# Minibinder edits against a methylated-DNA--protein-cysteine methyltransferase

The target was an Actinomycetes methylated-DNA--protein-cysteine methyltransferase, a DNA repair enzyme, or possibly one domain of it. The site spanned a loop near its N-terminus and neighbouring helices, mixing nonpolar and charged surface.

Target sequence: MSVTHTVLGTPLGDLTVVANDDGLTGVYFEGHRRMPDPDGFGPRSADGFAEAERQFGEYFAGERTRFDLALAPEGNEFQRRVWTLLTEIPYGHTRSYGDLAAELGDPLAPGHALAQAVGSANGRNPLSVVVPCHRVVGADGNLVGYAGGLARKRFLLDLEEPSELAASRLF

Starting 67-residue binder: RRRRISPRRRRRRRRIRLRIRIMILIIKLWFKNNRGGNKKSFFAPANPIFKPIQKEEEEDEEEEERQ

Computed backbone of the complex, before any changes:
Amino acid sequence: MSVTHTVLGTPLGDLTVVANDDGLTGVYFEGHRRMPDPDGFGPRSADGFAEAERQFGEYFAGERTRFDLALAPEGNEFQRRVWTLLTEIPYGHTRSYGDLAAELGDPLAPGHALAQAVGSANGRNPLSVVVPCHRVVGADGNLVGYAGGLARKRFLLDLEEPSELAASRLF
Amino acid sequence: RRRRISPRRRRRRRRIRLRIRIMILIIKLWFKNNRGGNKKSFFAPANPIFKPIQKEEEEDEEEEERQ
């Protein structure tokens, strides 16, 4: 398995993008909480990242609402289930931690324990932006946390806010 | 959690969000005016705008932790 990485410039600082033969395994902003050891990112190379670079550029310009990239995040079965649910949250929408826990549903497990586990899995998302963990907020709308910092989470949410909704607030 | 946000912190949070929304507007105008250019180079100038906002947000988080 060949691992490589690149670094992309964004309005929010540099993104380190890591891939193996199967797809993207990591997307990390500068200062990412619990960022993996860079020794595991392989050599820096632009090869194989042109499409990712294009899509991230379009996203930060407000021109892209969905990513079409091969993803290969490493995680346990529960984490991957949570991350899959995250990809289903539409651009411009948010879900609460409790809502996600209810969707996973485990009739044998207490709901509060599941919500805590969902929050932990959400915070360990290795694919910032592309897997939209920033779209998960508290039930009261507070941001709670983000591996890339709350300023970036606020930017991502505000970038994604529908123009119609923003305009309606003026009237 | 049970504590209300102080007026000072509320003003800070409003300022932070306003700056972020202005930054987004600037980026969208840049992109519209520079279609066909390399987007990598277009985003680099926005980084100096973002860093002060990020620092102010981190200070607000530290203040919340003390409460």
């Amino acid at each position: 398995m060949s691992v490589t990485h690149t670094v992309l410039g964004t309005p929010l600082g540099d993104l380190t993008v890591v891939a193996n033969d199967d797809g993207l395994t990591g997307v990390y902003f500068e200062g990412h909480r619990r960022m993996p050891d860079p020794d595991g990112f392989g050599p820096r190379s632009a090869d194989g990242f042109a499409e990712a670079e294009r899509q991230f550029g379009e996203y930060f310009a407000g021109e892209r609402t969905r990513f079409d990239l091969a993803l290969a995040p490493e995680g346990n079965e529960f984490q991957r289930r949570v991350w899959t649910l995250l990809t289903e949250i539409p651009y411009g929408h948010t879900r609460s931690y409790g809502d996600l826990a209810a969707e996973l549903g485990d009739p044998l497990a207490p709901g509060h324990a599941l919500a805590q586990a969902v929050g932990s899995a959400n915070g360990r998302n290795p694919l910032s932006v592309v897997v939209p963990c920033h779209r998960v907020v508290g039930a009261d709308g507070n941001l709670v946390g983000y591996a890339g910092g709350l300023a970036r989470k606020r930017f991502l949410l505000d970038l994604e806010e529908p123009s119609e909704l923003a305009a309606s607030r003026l009237f | 959690r049970r504590r209300r946000i102080s007026p000072r912190r509320r003003r800070r949070r409003r300022r932070i969000r306003l700056r972020i929304r202005i930054m987004i507007l600037i980026i969208k105008l840049w992109f519209k005016n520079n279609r066909g250019g390399n987007k990598k180079s277009f985003f680099a100038p926005a980084n100096p705008i973002f860093k002060p906002i990020q620092k102010e947000e981190e200070e607000d988080e530290e203040e919340e932790e003390r409460q």

All structures and binding effects here came from computer models, and none was measured. Each step edited the baseline, meaning the best binder so far, and was compared with it.

## Helix 2 and the target's Pro11 loop

Step 1 was R17Q/F43Y/F50L, which on this prediction would make binding far weaker. The binder's Phe43 had covered the target's Thr10, Pro11, Gly57, Phe60 and Ala61, while Phe50 lay against Leu12, Ala151 and Arg152. Binder Arg17 had paired with the target's Asp158 and Glu161. The variant found no reliable placement, leaving the cause unresolved.

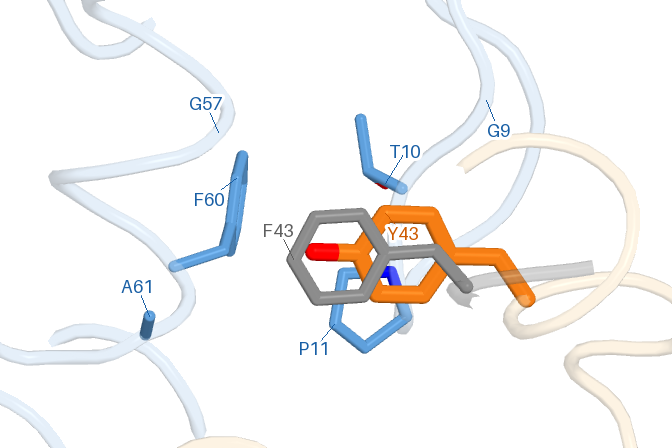
F43Y near target Pro11, Gly57 and Phe60, with the old side chain gray, the new one orange and target residues blue. The close-ups each come from a single predicted structure, whose polar contacts are dashed; only those that persist from model to model count as bonds in the text.

Here's what K39L/F43V/F50N did in step 2: it sharply lowered predicted affinity. The binder's Lys39 had rested on the target's Gly57 and Glu58, and now no convincing complex formed. Shrinking both phenylalanines plausibly removed too much nonpolar surface.

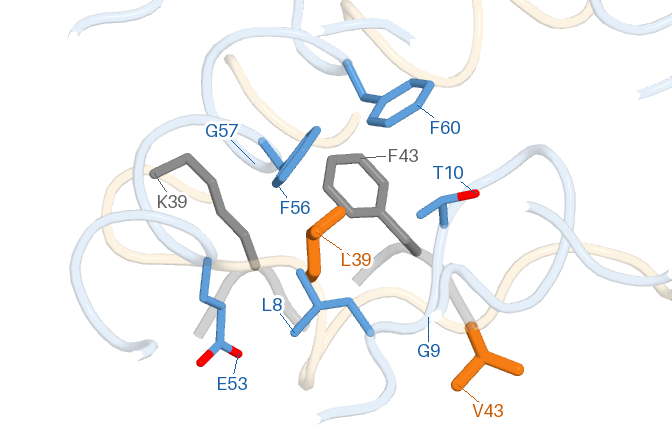
K39L/F43V near target Gly9, Thr10, Gly57 and Phe60.

Adding I24T/N47Y/F50M in step 3 was expected to make binding much weaker. The binder's Ile24 had contacted the target's Phe155, Asp158 and Leu159, while Asn47 only grazed the Pro11 loop. Threonine brought polarity to a largely greasy patch and tyrosine brought bulk, but without a dependable model neither could be blamed.

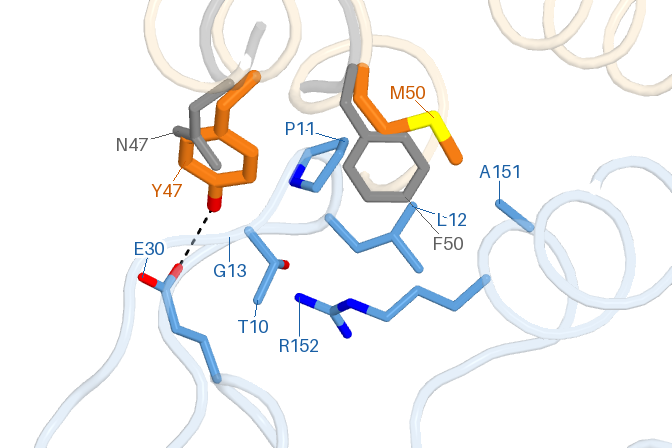
N47Y/F50M near target Pro11, Leu12, Ala151 and Arg152.

When introduced in step 4, K40M/F43Y/F50T severely impaired modelled binding. On the binder, Met40 lost lysine's faint contacts, Tyr43 merely brushed the target's Gly9, and Thr50 retained only target Leu12. Binder Met23 and Ala46 also left the target's Pro11. A new contact between binder Pro48 and target Gly13 apparently couldn't compensate.

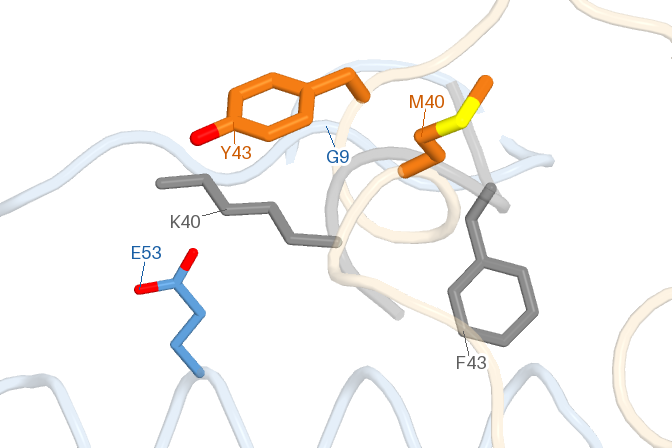
F43Y/K40M near target Gly9 and Glu53, with the old binder overlaid on the new pose.

I'd call step 5, R14L/N47S/P48E, a predicted winner, and it became the baseline. The binder's Ser47 settled against the target's Pro11, which asparagine had hardly reached, and binder Ile27 gained target Ala61. Positions 14 and 48 made no lasting contact before or after. Serine's small size may have allowed a closer fit, though replacing Pro48 could also have steadied helix 2.

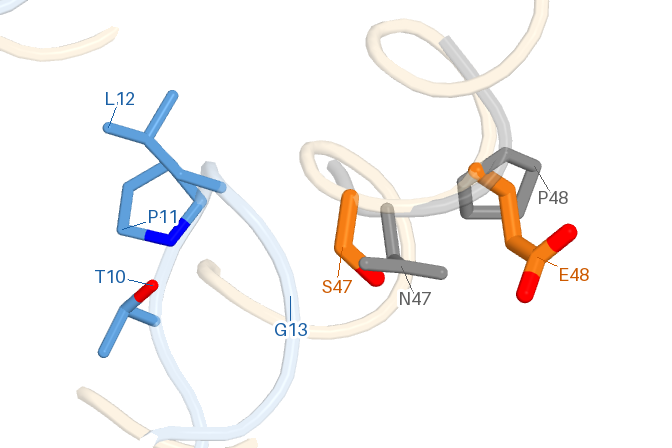
N47S/P48E near target Thr10, Pro11, Leu12 and Gly13.

On this prediction, step 6's L25E/F43N/Q54E would weaken binding greatly. The binder's Leu25 had lacked a steady partner, and Gln54 had touched the target's Ala151. No trustworthy pose emerged. I suspected Asn43, a polar amide replacing a ring that had covered mostly nonpolar surface.

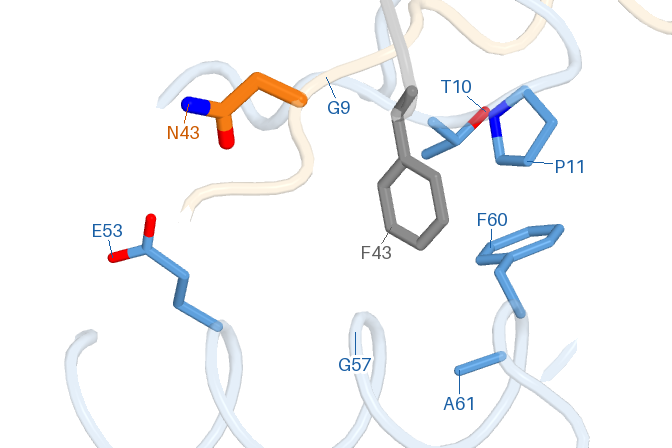
F43N, overlaid on the earlier pose, near target Pro11, Gly57 and Phe60.

Here's what R21I/K28M/F43Y did in step 7: computed affinity fell steeply. The binder lost Arg21's salt bridges to the target's Asp158 and Glu161, along with Lys28's hydrogen bond to the target's Leu159 backbone. Nonpolar replacements could supply neither. The binder docked differently, putting Tyr43 against target Leu12, Ala151 and Arg152, with a hydrogen bond to the Arg152 backbone.

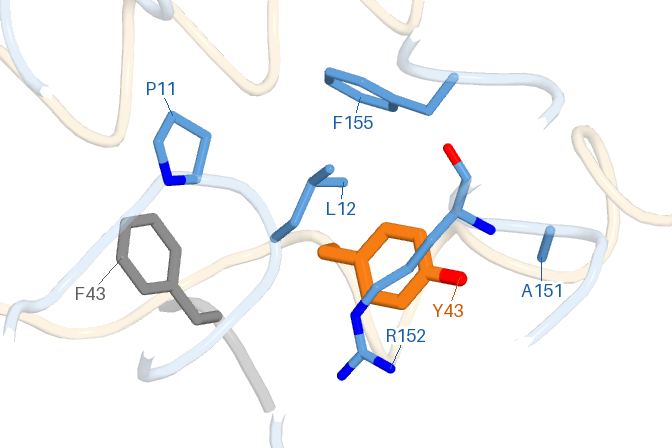
F43Y near target Leu12, Ala151 and Arg152, with the old binder overlaid on the new pose.

## Helix 1 and the surface around target Phe155

Adding I20M/R35Q/S47P in step 8 was predicted to make binding weaker. The binder's Met20 still met the target's Arg154 and Phe155, Pro47 still met Pro11, and position 35 stayed unengaged. Elsewhere, binder Ile27 lost target Ala61, Lys28 lost its hydrogen bond, and Lys39 lost target Glu58. Proline may have distorted helix 2, though that edit wasn't isolated.

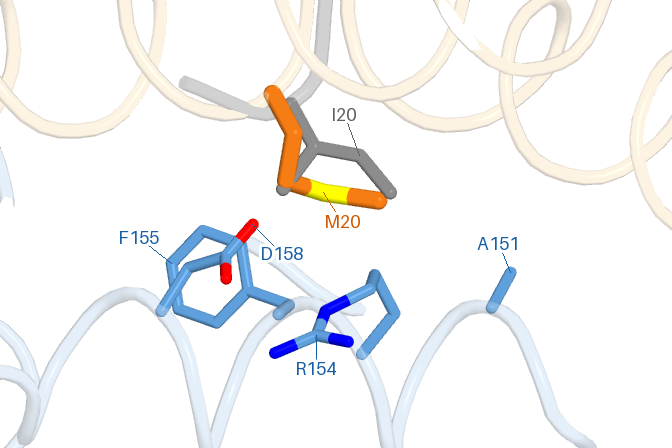
I20M near target Ala151, Arg154, Phe155 and Asp158.

When introduced in step 9, M23H/I24V/F31Y impaired predicted binding. The binder's Met23 had bridged the target's Pro11 and Phe155, whereas the more polar histidine reached only Phe155. Val24 kept isoleucine's partners, and Tyr31 added target Glu63 to Ala61. Despite other new packing, binder Arg17 lost its salt bridge and Ile27 lost target Ala61.

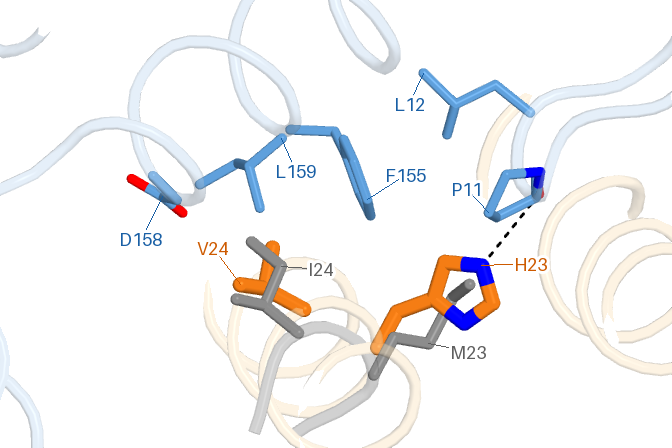
I24V/M23H near target Pro11, Phe155 and Leu159.

I'd call step 10, R17S/A46V/F50K, a heavy loser for modelled binding. No credible docking remained. Valine might have crowded the target's Pro11, where binder Ala46 had sat, and Lys50 would have replaced an aromatic ring with a positive charge beside the target's Arg152.

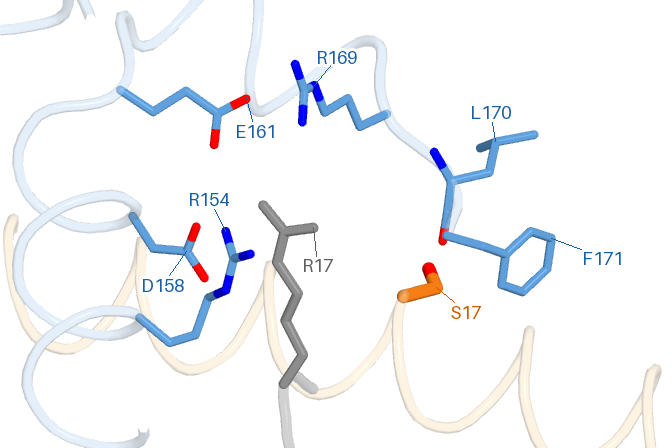
R17S, overlaid on the earlier pose, near target Arg154, Asp158 and Glu161.

On this prediction, I20V/F50W/E61L in step 11 would make binding far weaker. The binder's Trp50 kept phenylalanine's partners and added the target's Phe155. Val20 traded target Arg154 for Asp158, and Leu61 stayed on target Leu150. Meanwhile, binder Ile27 lost Phe155 and Glu57 lost Leu150. The larger ring may have displaced its neighbours, but the contacts didn't fully explain so large a drop.

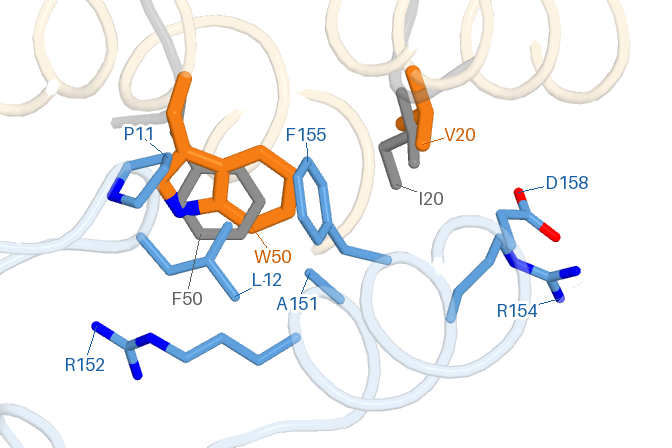
F50W/I20V near target Leu12, Arg152, Arg154 and Phe155.

## The centre and rim of the interface

Here's what K28H/F43V/A46G did in step 12: it left predicted affinity about unchanged, so the baseline stayed. The binder's His28 lacked lysine's hydrogen bond, Val43 reached only the target's Gly9 and Thr10, and Gly46 skimmed Pro11. However, binder Phe42 moved onto Pro11, and Ser47 swapped its packing there for a backbone hydrogen bond. That repacking may have compensated. Unlike step 2, this valine variant retained Phe50.

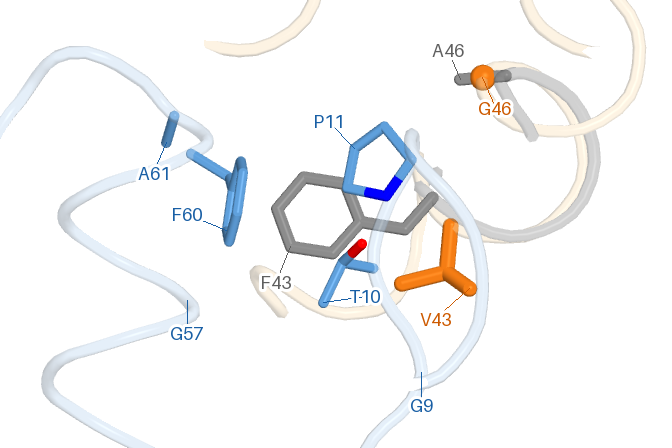
F43V/A46G near target Gly9, Thr10 and Pro11.

Adding R17A/K39R/E57Q in step 13 was expected to make little difference, and it wasn't kept. The binder's Ala17 gave up the salt bridge to target Asp158 but also removed a positive charge beside target Arg154, perhaps an even trade. Arg39 kept the salt bridge to target Glu63 and hydrogen-bonded to the Gly57 backbone, while losing Ala61. Gln57 stayed on target Leu150 and Ala151.

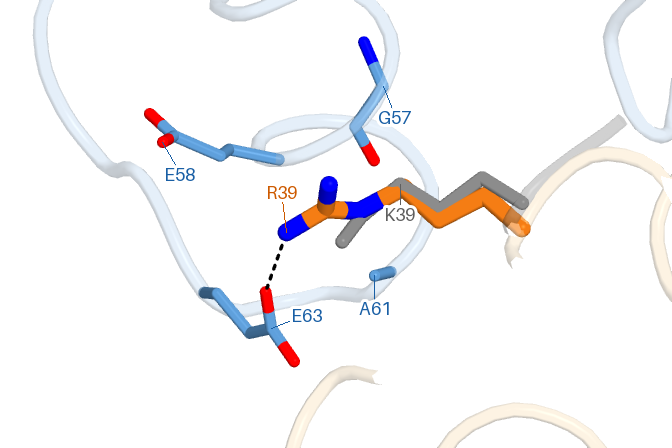
K39R near target Gly57, Glu58, Ala61 and Glu63.

When introduced in step 14, R17E/I24M/F31W badly impaired computed binding. The model couldn't place this binder with confidence. Glu17 might have been repelled by the target's Asp158, Met24 changed the shape facing Phe155, and Trp31 may have been too bulky where phenylalanine had rested on target Ala61.

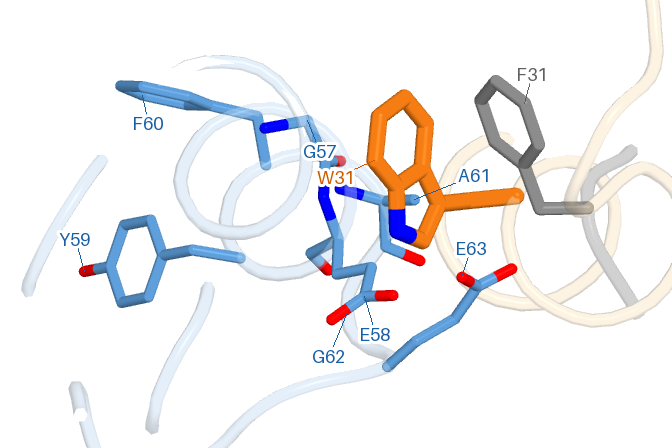
F31W, overlaid on the earlier pose, near target Phe60, Ala61 and Glu63.

I'd call step 15, A46Q/E57M/E61D, roughly neutral for predicted binding, and the baseline held. The binder's Gln46 stayed on the target's Pro11 and Met57 on Leu150 and Ala151, while the shorter Asp61 scarcely reached Leu150. Extra contacts from binder Phe43, Ser47 and Phe50 brought no net benefit.

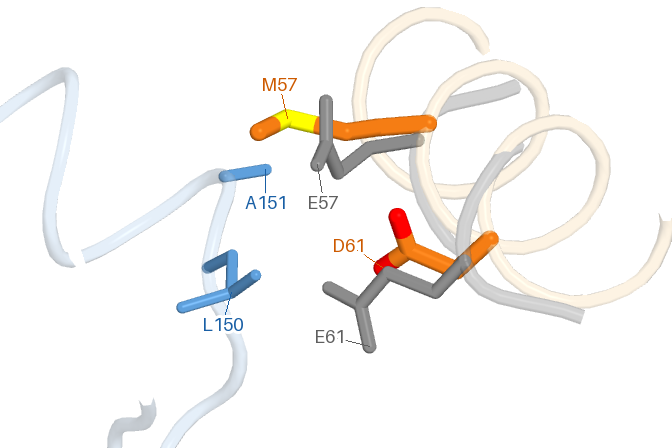
E57M/E61D near target Leu150 and Ala151.

On this prediction, step 16's R17A/I24V/R35P would make binding stronger, and it became the baseline. The binder's Ala17 touched the target's Arg154 without the charge repulsion, although the Asp158 salt bridge was gone. Val24 kept target Phe155, Asp158 and Leu159, and Pro35, in the loop, had no steady partner. Binder Ile20 gained target Ala151, and Arg21 gained Arg169 and Leu170. Smaller side chains may have let helix 1 settle, or proline may have stiffened the loop. Neither R17A nor I24V had brought a gain in earlier combinations, so the credit stayed shared.

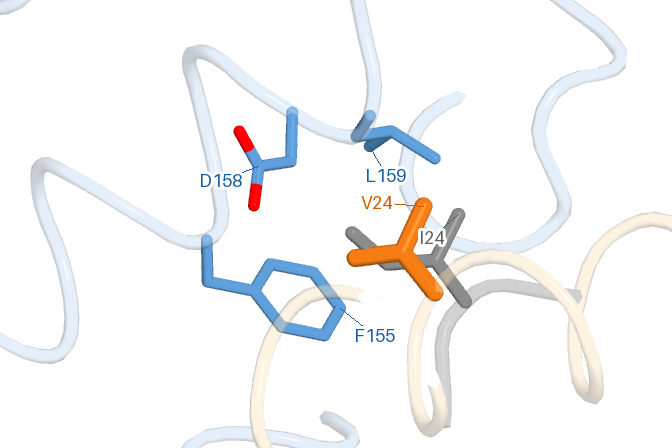
I24V near target Phe155, Asp158 and Leu159.

## What this target wants from a binder

The best design carried R14L/R17A/I24V/R35P/N47S/P48E. It was predicted to bind far better than the start, with a confidently modelled interface.

Final sequence: RRRRISPRRRRRRLRIALRIRIMVLIIKLWFKNNPGGNKKSFFAPASEIFKPIQKEEEEDEEEEERQ

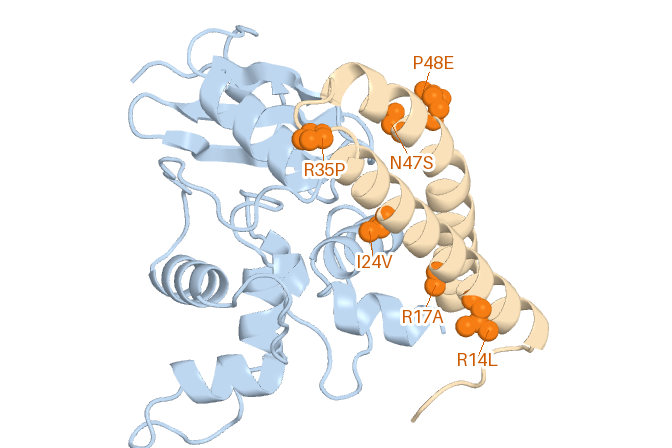
The final complex, with the target pale blue, the binder pale orange and side chains differing from the start as orange spheres.

The predictions favored a nonpolar core around the target's Pro11 and Phe155, supplied by binder Ile20, Met23, Val24 or Ile24, and Ile27, with Phe31 on target Ala61. On helix 2, they favored Phe50 against target Leu12, Ala151 and Arg152. Every variant replacing it fared far worse, though always alongside other edits. Phe43 was the safest cover for the target's Pro11 and Gly57 patch, with valine tolerated in one combination.

Around the rim, the preferred model used small residues at binder positions 17 and 47, plus complementary charges. Binder Arg21 paired with target Glu161, Lys39 with Glu63, Lys40 with Glu53, and Glu61 with Arg33, while Lys28 hydrogen-bonded to the target backbone. Binder positions 46 and 57 looked more forgiving.

With the caveat that edits came in groups, the predictions argued against tyrosine or asparagine at 43, polar residues at 23 and 24, tryptophan at 31, proline or tyrosine at 47, and removing the positive charges at 21 and 28 together.